# Shaping a minibinder for a ChlD-like protein

How can a small helical protein cover a surface where greasy side chains lie among charges and exposed backbone? It must shield the nonpolar groups from water while leaving the polar ones with partners. This site on the magnesium chelatase subunit ChlD-like protein of *Ectothiorhodospira mobilis* poses that problem. Nothing here is measured: every structure and outcome is computed.

Target sequence: MHRHRHGGGDVLYCLVLDCSASMLRSGRLSLAKGLLAGWLQQIYRQRAQVAVVGFSGREAWVIQAPARAGLANEHWIAPISGGGGTPMGQGLDLADRIMKRFRRRVAHAHIGVWLLTDGRVRRIPPAPVQADFCTIVDFETGRARSGGGLRIARAWDAAHCPADTFEVDAH

Starting binder, 64 residues: MVEEVLKEIEEEAKKFKKENPDATDEEIKKKLREVYKRFVKENPEFPMDLMDKPLSLFKKLKKR

The two are predicted to dock like this:
């Protein structure tokens, strides 16, 4: 094993994916899965690690534990499914536990959180404590927007990006 | 074009560190969040490179 002190092994991209029923509407979850695939390629080029957490219904789960990104990791994207409610707080709590464990194993860890959501939550959960930077990738579109993603970004002092600004590979 | 934006971000971060040599890790991170948020708002067409730049810069600036 070659040393990784300066090769990006101390960087973790923690992706938190909203798999709620509203994300299924208008192909938002399919768009999110396409973005994940493209982002894994970029994270791979940086030799960084990636973790992915999903949440829906009444639960959150680990889709991908922290690992160096690679093309083989993309096999877990296609089976991601969704439905039900939006337990965002549970997803972020699980993400924080993953990030805390990463910091215990990796000296001088640098962690960014990317929350992929349409922002449809009753209450805005606290920002993930272990993250150095947070970004809201907002999947809400249309004229009747509620603005939930922007409200989360403001509450967390996080960056906000509309999801439709990204290019996605054709299927 | 995206390289020009990334260069501007890097130059602004370097200027901050030069002007604030005593800045704590928290102060550096706060500045980088402000810069990142502004450039993402101003340059929505280049979102992926802009999303990972603050982590790279924080790592570089945190070294003493």
């Amino acid at each position: 094993m070659h040393r990784h002190r300066h090769g990006g092994g101390d960087v973790l991209y923690c992706l938190v994916l909203d798999c709620s029923a509203s994300m299924l509407r208008s192909g938002r979850l399919s768009l999110a899965k396409g973005l994940l695939a493209g982002w894994l390629q970029q994270i791979y080029r940086q030799r960084a690690q990636v973790a992915v957490v999903g949440f829906s219904g009444r639960e959150a789960w680990v889709i991908q534990a922290p690992a160096r990104a690679g093309l083989a990791n993309e096999h877990w994207i296609a089976p991601i499914s969704g439905g039900g409610g939006t337990p965002m707080g549970q997803g972020l709590d699980l993400a924080d536990r993953i990030m805390k464990r990463f910091r215990r194993r990796v000296a001088h860890a640098h962690i960014g959180v990317w929350l992929l959501t349409d922002g449809r939550v009753r209450r805005i959960p606290p920002a993930p404590v272990q993250a150095d930077f947070c970004t809201i990738v907002d999947f809400e579109t249309g004229r009747a927007r509620s603005g939930g993603g922007l409200r989360i970004a403001r509450a967390w002092d996080a960056a906000h990006c509309p999801a439709d600004t990204f290019e996605v590979d054709a299927h | 074009m995206v390289e020009e934006v990334l260069k501007e971000i890097e130059e602004e971060a370097k200027k901050f560190k030069k002007e604030n040599p005593d800045a704590t890790d928290e102060e550096i991170k706060k500045k980088l969040r402000e810069v990142y948020k502004r450039f993402v708002k101003e340059n929505p067409e280049f979102p992926m490179d802009l999303m990972d730049k603050p982590l790279s810069l924080f790592k570089k600036l945190k070294k003493r």

Each trial changes the running best, initially this binder.

## Trial 1: P47A

Q: Binder P47, in helix 3, rests against target F166. Does P47A favour or disfavour binding?

A: It is predicted to favour binding greatly and becomes the running best. A47 keeps that contact, while binder M51 gains target Y13 and I43. Removing proline's rigid ring may let the helix settle more snugly.

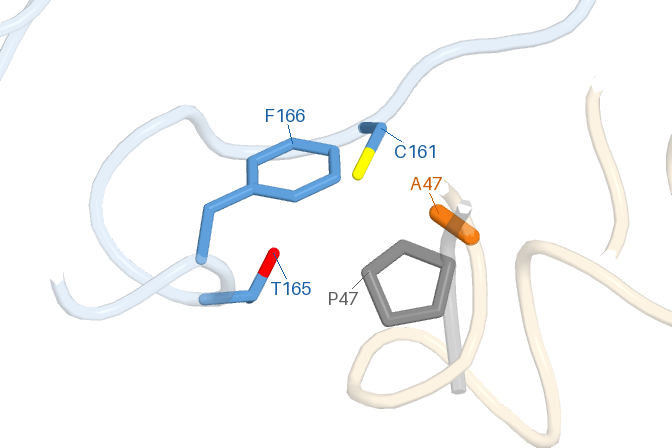
P47A near target C161, T165 and F166, with the old side chain gray, the new one orange and target residues blue. In every panel, a dashed line is a polar contact in that particular model; a bond that most other predictions lack is treated as absent in the text.

## Trial 2: K37I/L55I

Q: Binder K37, in helix 2, forms a salt bridge with target D157 and touches A158 and A159. Binder L55, in helix 3, meets target V11, Y13, H110, I111 and F133. Does K37I/L55I make the binder more or less sticky?

A: It is predicted to become stickier, and both replacements are kept. Each isoleucine retains its predecessor's neighbours, though the salt bridge goes, and binder V40 gains target A159. Branched nonpolar side chains may fit these patches better, but neither earns the credit alone.

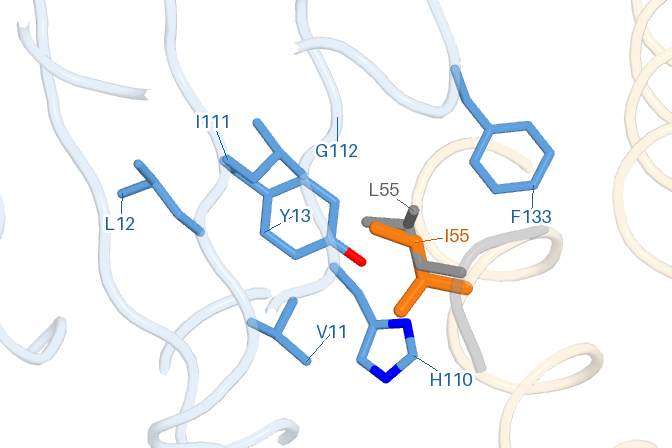
L55I among target V11, Y13, H110 and F133.

## Trial 3: R33Y

Q: Binder R33, in helix 2, hydrogen-bonds to the target's D132 backbone and leans on F133. Does R33Y tend to improve or spoil binding?

A: It spoils predicted binding badly and is dropped. Y33 still touches target F133 but bonds to the C134 backbone instead. Binder Y36 loses its hydrogen bond to target T135, and binder I37 and V40 lose target D157 and A159, respectively. The stiff ring probably displaces helix 2.

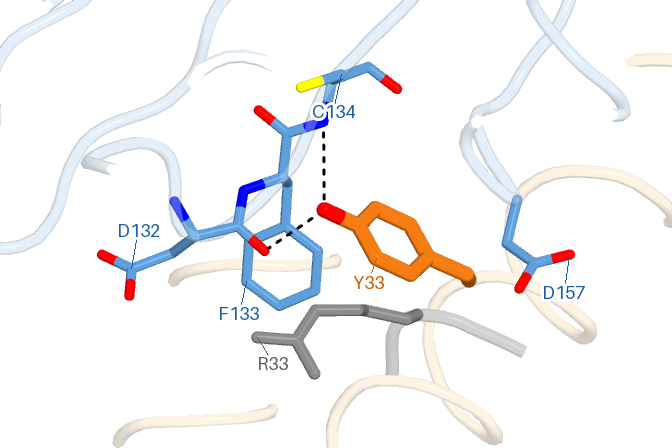
R33Y beside target D132, F133, C134 and D157.

## Trial 4: L32R/I37K

Q: In helix 2, binder L32 touches target F133, and binder I37 lies along target D157, A158 and A159. Judge L32R/I37K: does binding drop, climb or hold?

A: Predicted binding drops sharply, and the running best stands. The binder cannot be placed reliably, so its new contacts are unknown. Since lysine was accommodated at 37 earlier, suspicion falls on L32R, which puts charge at a nonpolar contact, though it is not tested alone.

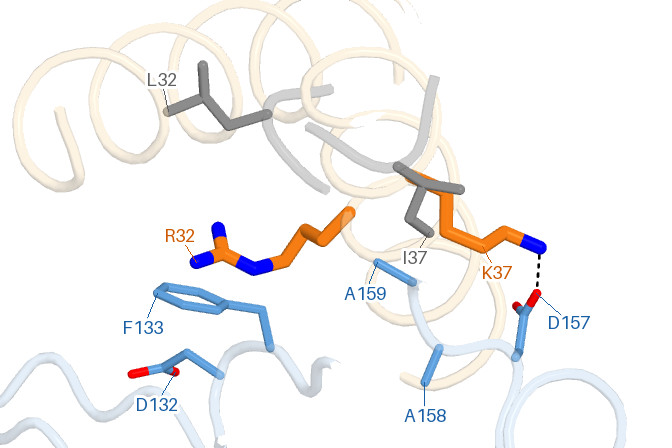
L32R/I37K with target D132, F133, D157, A158 and A159.

## Trial 5: V40A/D52K

Q: Binder V40, in helix 2, meets target A159, while binder D52, in helix 3, meets target Q46. Comment on whether V40A/D52K favours or disfavours binding.

A: It strongly disfavours modelled binding and is discarded. No trustworthy arrangement of the complex emerges to explain why. Lost nonpolar bulk, reversed charge or both could be responsible.

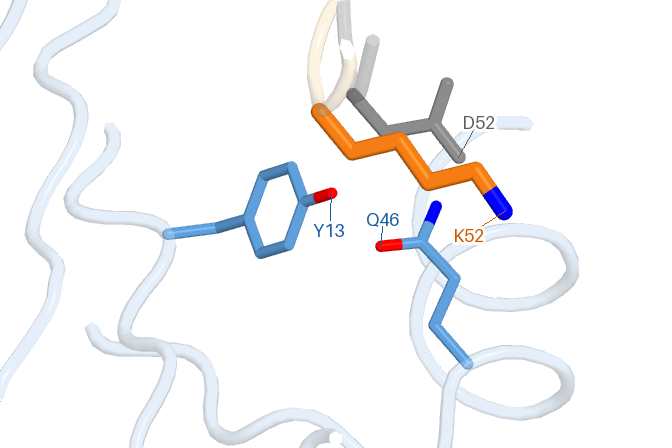
D52K near target Y13 and Q46.

## Trial 6: M48F/K59M

Q: In helix 3, binder M48 touches target G38 and F166, and its backbone hydrogen-bonds to target Q42. Binder K59 pairs with target D10 and touches H110. How does M48F/K59M affect stickiness?

A: The binder is predicted to be about equally sticky, so neither is kept. F48 adds packing against target W39 and Q42, while M59 keeps target H110 but loses the salt bridge. The effects may cancel, or both may be small.

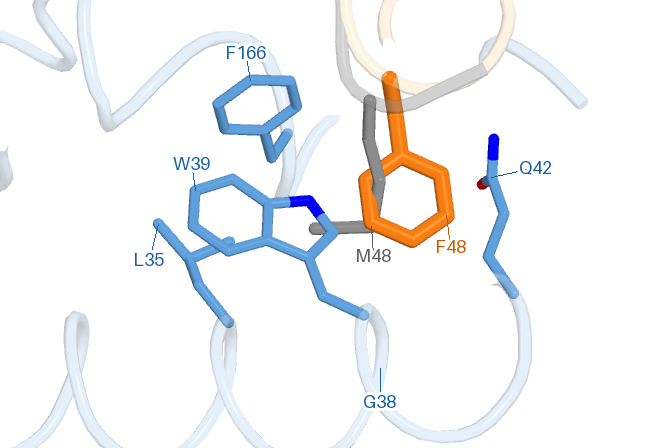
M48F near target G38, W39, Q42 and F166.

## Trial 7: E45D/P54A

Q: Binder E45, in a loop, grazes target T165, and binder P54, in helix 3, sits against target F133. Would E45D/P54A improve or spoil binding?

A: It improves predicted binding, and both join the running best. D45 brushes target T165 and F166, and A54 retains target F133. Binder R33 gains a hydrogen bond to the target's A131 backbone, and binder Y36 reaches target F133. Binder A47 trades target C161 for W114, while binder M51 loses target W39. Removing a helical proline plausibly lets the interface resettle, but E45D may contribute.

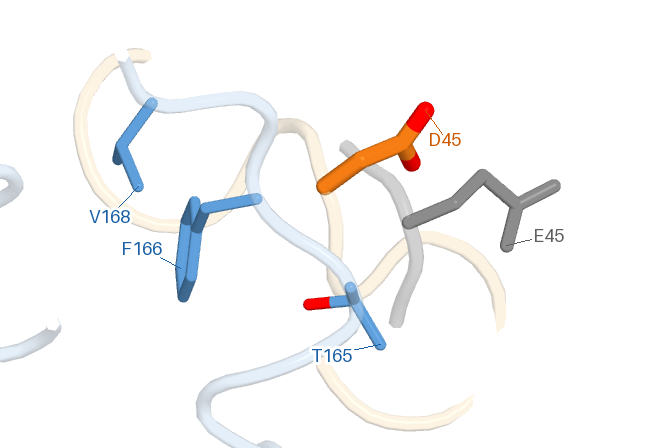
E45D beside target T165, F166 and V168.

## Trial 8: M48F

Q: Binder M48 now touches target W39, Q42 and W114. Judge M48F alone: what happens to binding?

A: Predicted binding holds about steady, so M48 stays. F48 additionally reaches target Y13 and I43, and binder D52 hydrogen-bonds to target Y13. Methionine may already cover this patch adequately.

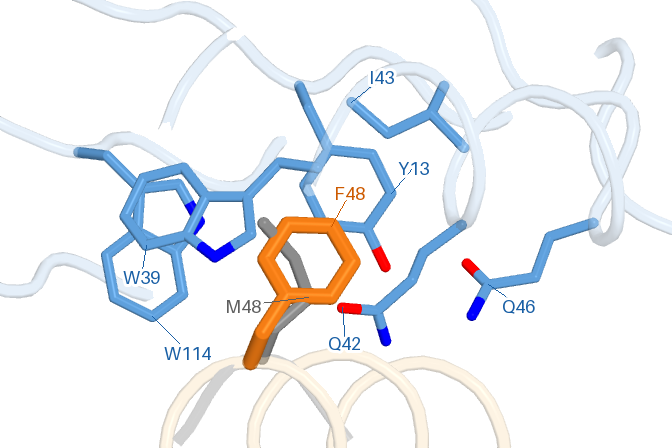
M48F among target Y13, W39, Q42, I43 and W114.

## Trial 9: K59R

Q: Binder K59, in helix 3, makes a salt bridge with target D10 and lies against H110. Does K59R favour or disfavour binding?

A: It is predicted to do neither and is not adopted. R59 keeps the salt bridge but leaves target H110, suggesting that either positive side chain serves.

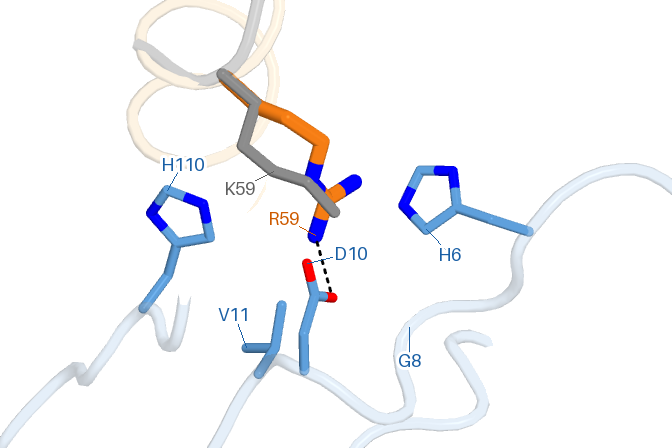
K59R near target D10 and H110.

## Trial 10: M51Q

Q: Binder M51, in helix 3, nestles among target Y13, G112, W114, F133 and C134. With M51Q, is the binder more or less sticky?

A: Its computed stickiness is much the same, and M51 remains. Q51 touches target W114 and F133 and hydrogen-bonds to W114 and T135. Binder M48 gains target I43, while binder I55 loses target Y13. The amide's bonds may offset the lost packing.

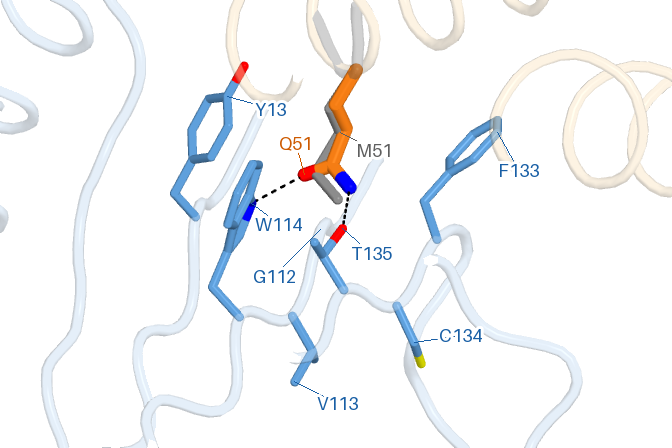
M51Q among target Y13, W114, F133 and T135.

## Trial 11: K29R

Q: Binder K29, in helix 2, lies against target D132 and forms a salt bridge with it. Does K29R tend to improve or spoil binding?

A: In the prediction it seems to do neither, so K29 stays. R29 preserves the salt bridge without the packing, which apparently matters little.

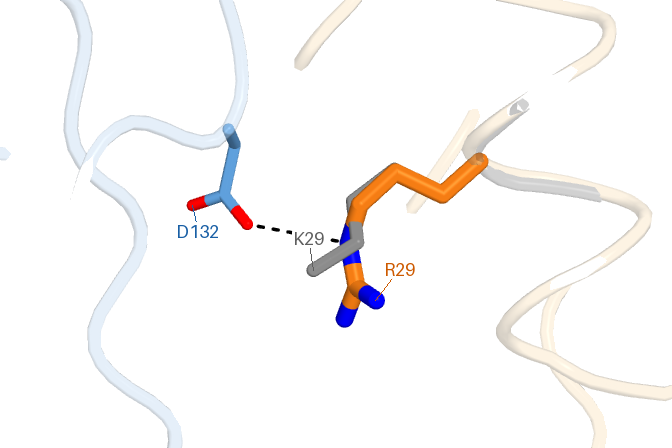
K29R beside target D132.

## Trial 12: Y36V

Q: Binder Y36, in helix 2, touches target F133 and A159 and hydrogen-bonds to T135. Judge Y36V: does binding drop, climb or hold?

A: Modelled binding holds roughly level, and Y36 is retained. V36 only skims target A159, but binder A47, M48 and M51 gain target C161, I43 and T135, respectively. Helix 3 may compensate for the missing ring.

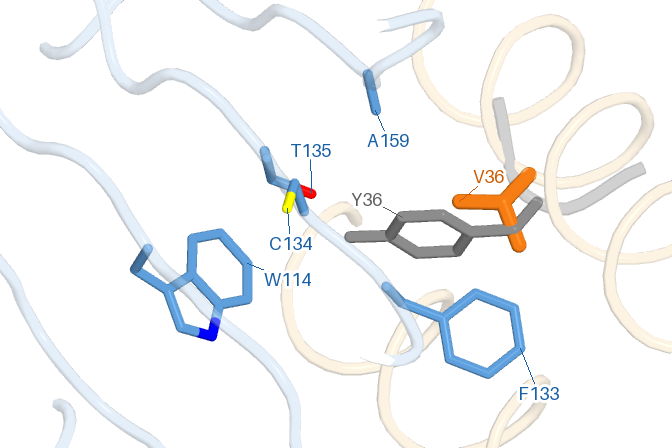
Y36V near target F133, T135 and A159.

## Trial 13: I37H

Q: Binder I37, in helix 2, covers target D157, A158 and A159. Comment on whether I37H favours or disfavours binding.

A: It is expected to do neither and is set aside. H37 keeps those neighbours and hydrogen-bonds to the target's A159 backbone. Binder M48 gains target I43, and binder K62 bonds to target H110. The new bonds may merely repay the cost of shedding water.

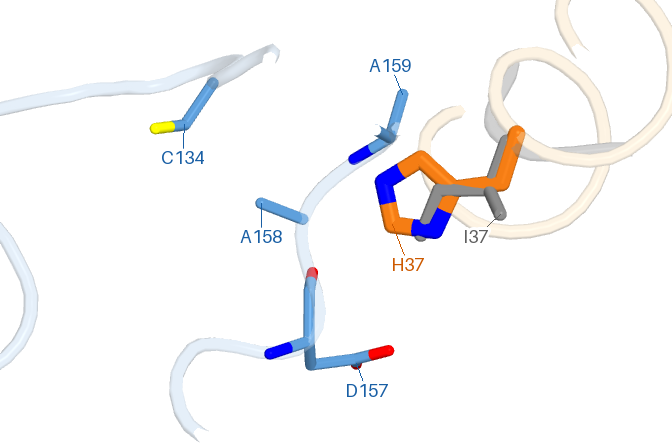
I37H alongside target D157, A158 and A159.

## Trial 14: M51V

Q: Binder M51 reaches the target's strands at Y13, G112, W114, F133 and C134. Does M51V change the binder's stickiness?

A: Predicted stickiness hardly changes, and the running best stands. V51 loses target G112 and C134, while binder M48 gains target I43. Keeping the aromatic neighbours may be enough.

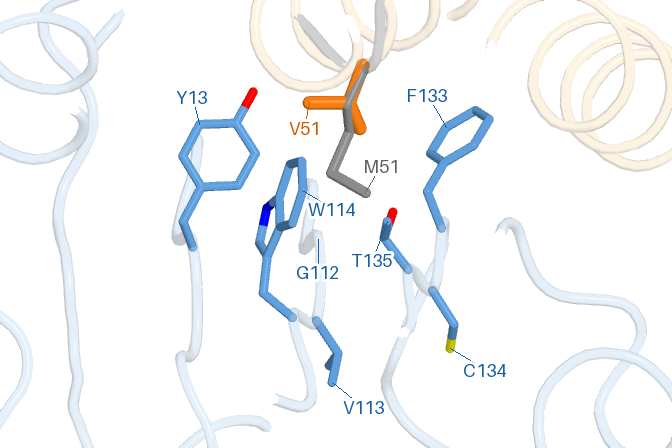
M51V among target Y13, G112, W114, F133 and C134.

## Trial 15: K29I/M51Q

Q: Binder K29 pairs with target D132, and binder M51 sits among the rings of target Y13, W114 and F133. Would K29I/M51Q improve or spoil binding?

A: It is predicted to do neither and is not carried forward. I29 exchanges the salt bridge for contact with target F133, and Q51 again bonds to target W114 and T135. Binder R33, I55 and K62 lose target A131, Y13 and H110, respectively. Since M51Q alone is also neutral, this salt bridge looks replaceable.

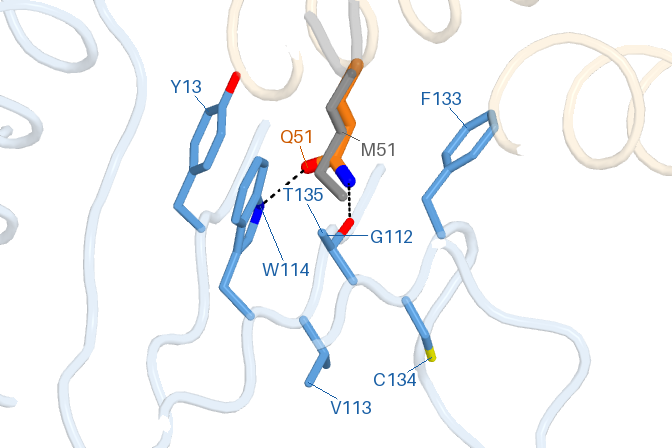
M51Q near target Y13, W114, F133 and T135.

## Trial 16: K29R/K63N

Q: Binder K29 pairs with target D132, whereas binder K63, in the terminal loop, has no lasting target contact. Judge K29R/K63N: what happens to binding?

A: Computed binding holds about steady, and neither is kept. R29 maintains the salt bridge and N63 finds no stable partner, so the target probably sees little difference.

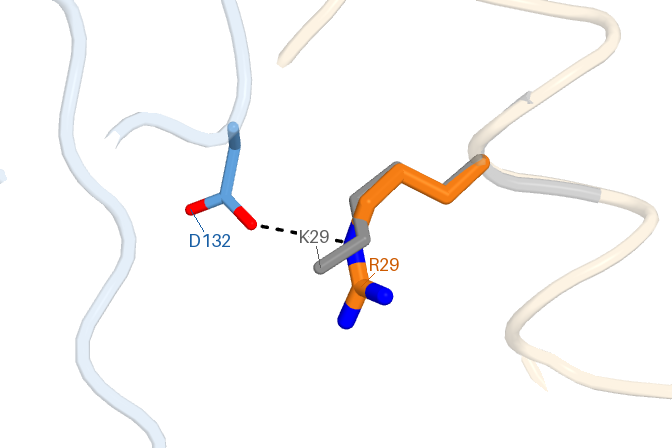
K29R next to target D132.

## What this target wants

The overall best is the trial 7 design, K37I/E45D/P47A/P54A/L55I relative to the start. Its interface is confidently modelled, and its predicted binding is far better than the starting binder's.

Final sequence: MVEEVLKEIEEEAKKFKKENPDATDEEIKKKLREVYIRFVKENPDFAMDLMDKAISLFKKLKKR

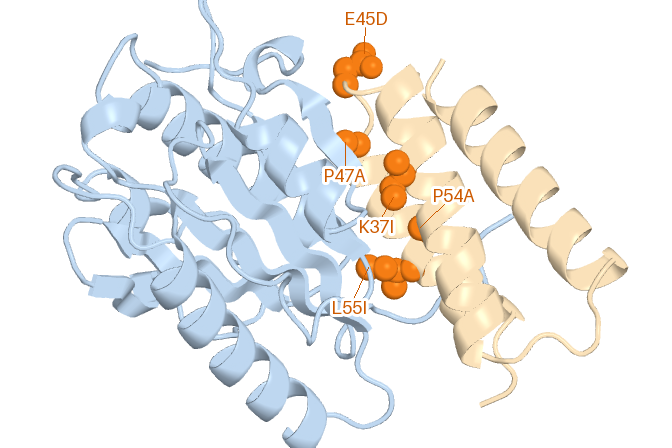
The final complex, with the target pale blue, the binder pale orange and side chains that differ from the start as orange spheres.

The predictions favour a nonpolar face on binder helix 3, with A47, M48, M51, A54 and I55 covering target Y13, W39, W114, F133 and F166. Alanine in place of proline at 47 is the clearest gain, while I37/I55 and D45/A54 are supported only as pairs. Position 48 also accepts phenylalanine, and 51 accepts valine or a hydrogen-bonded glutamine.

On binder helix 2, they favour arginine at 33, bonding to target backbone, with nonpolar L32 and V40 retained. Positions 29, 36 and 37 are more permissive. Among the charges, binder D52 pairs with target R5 in the final complex, and lysine or arginine at 59 pairs with target D10.

They argue against R33Y, L32R/I37K and V40A/D52K, and against assuming that extra contacts alone will strengthen predicted binding.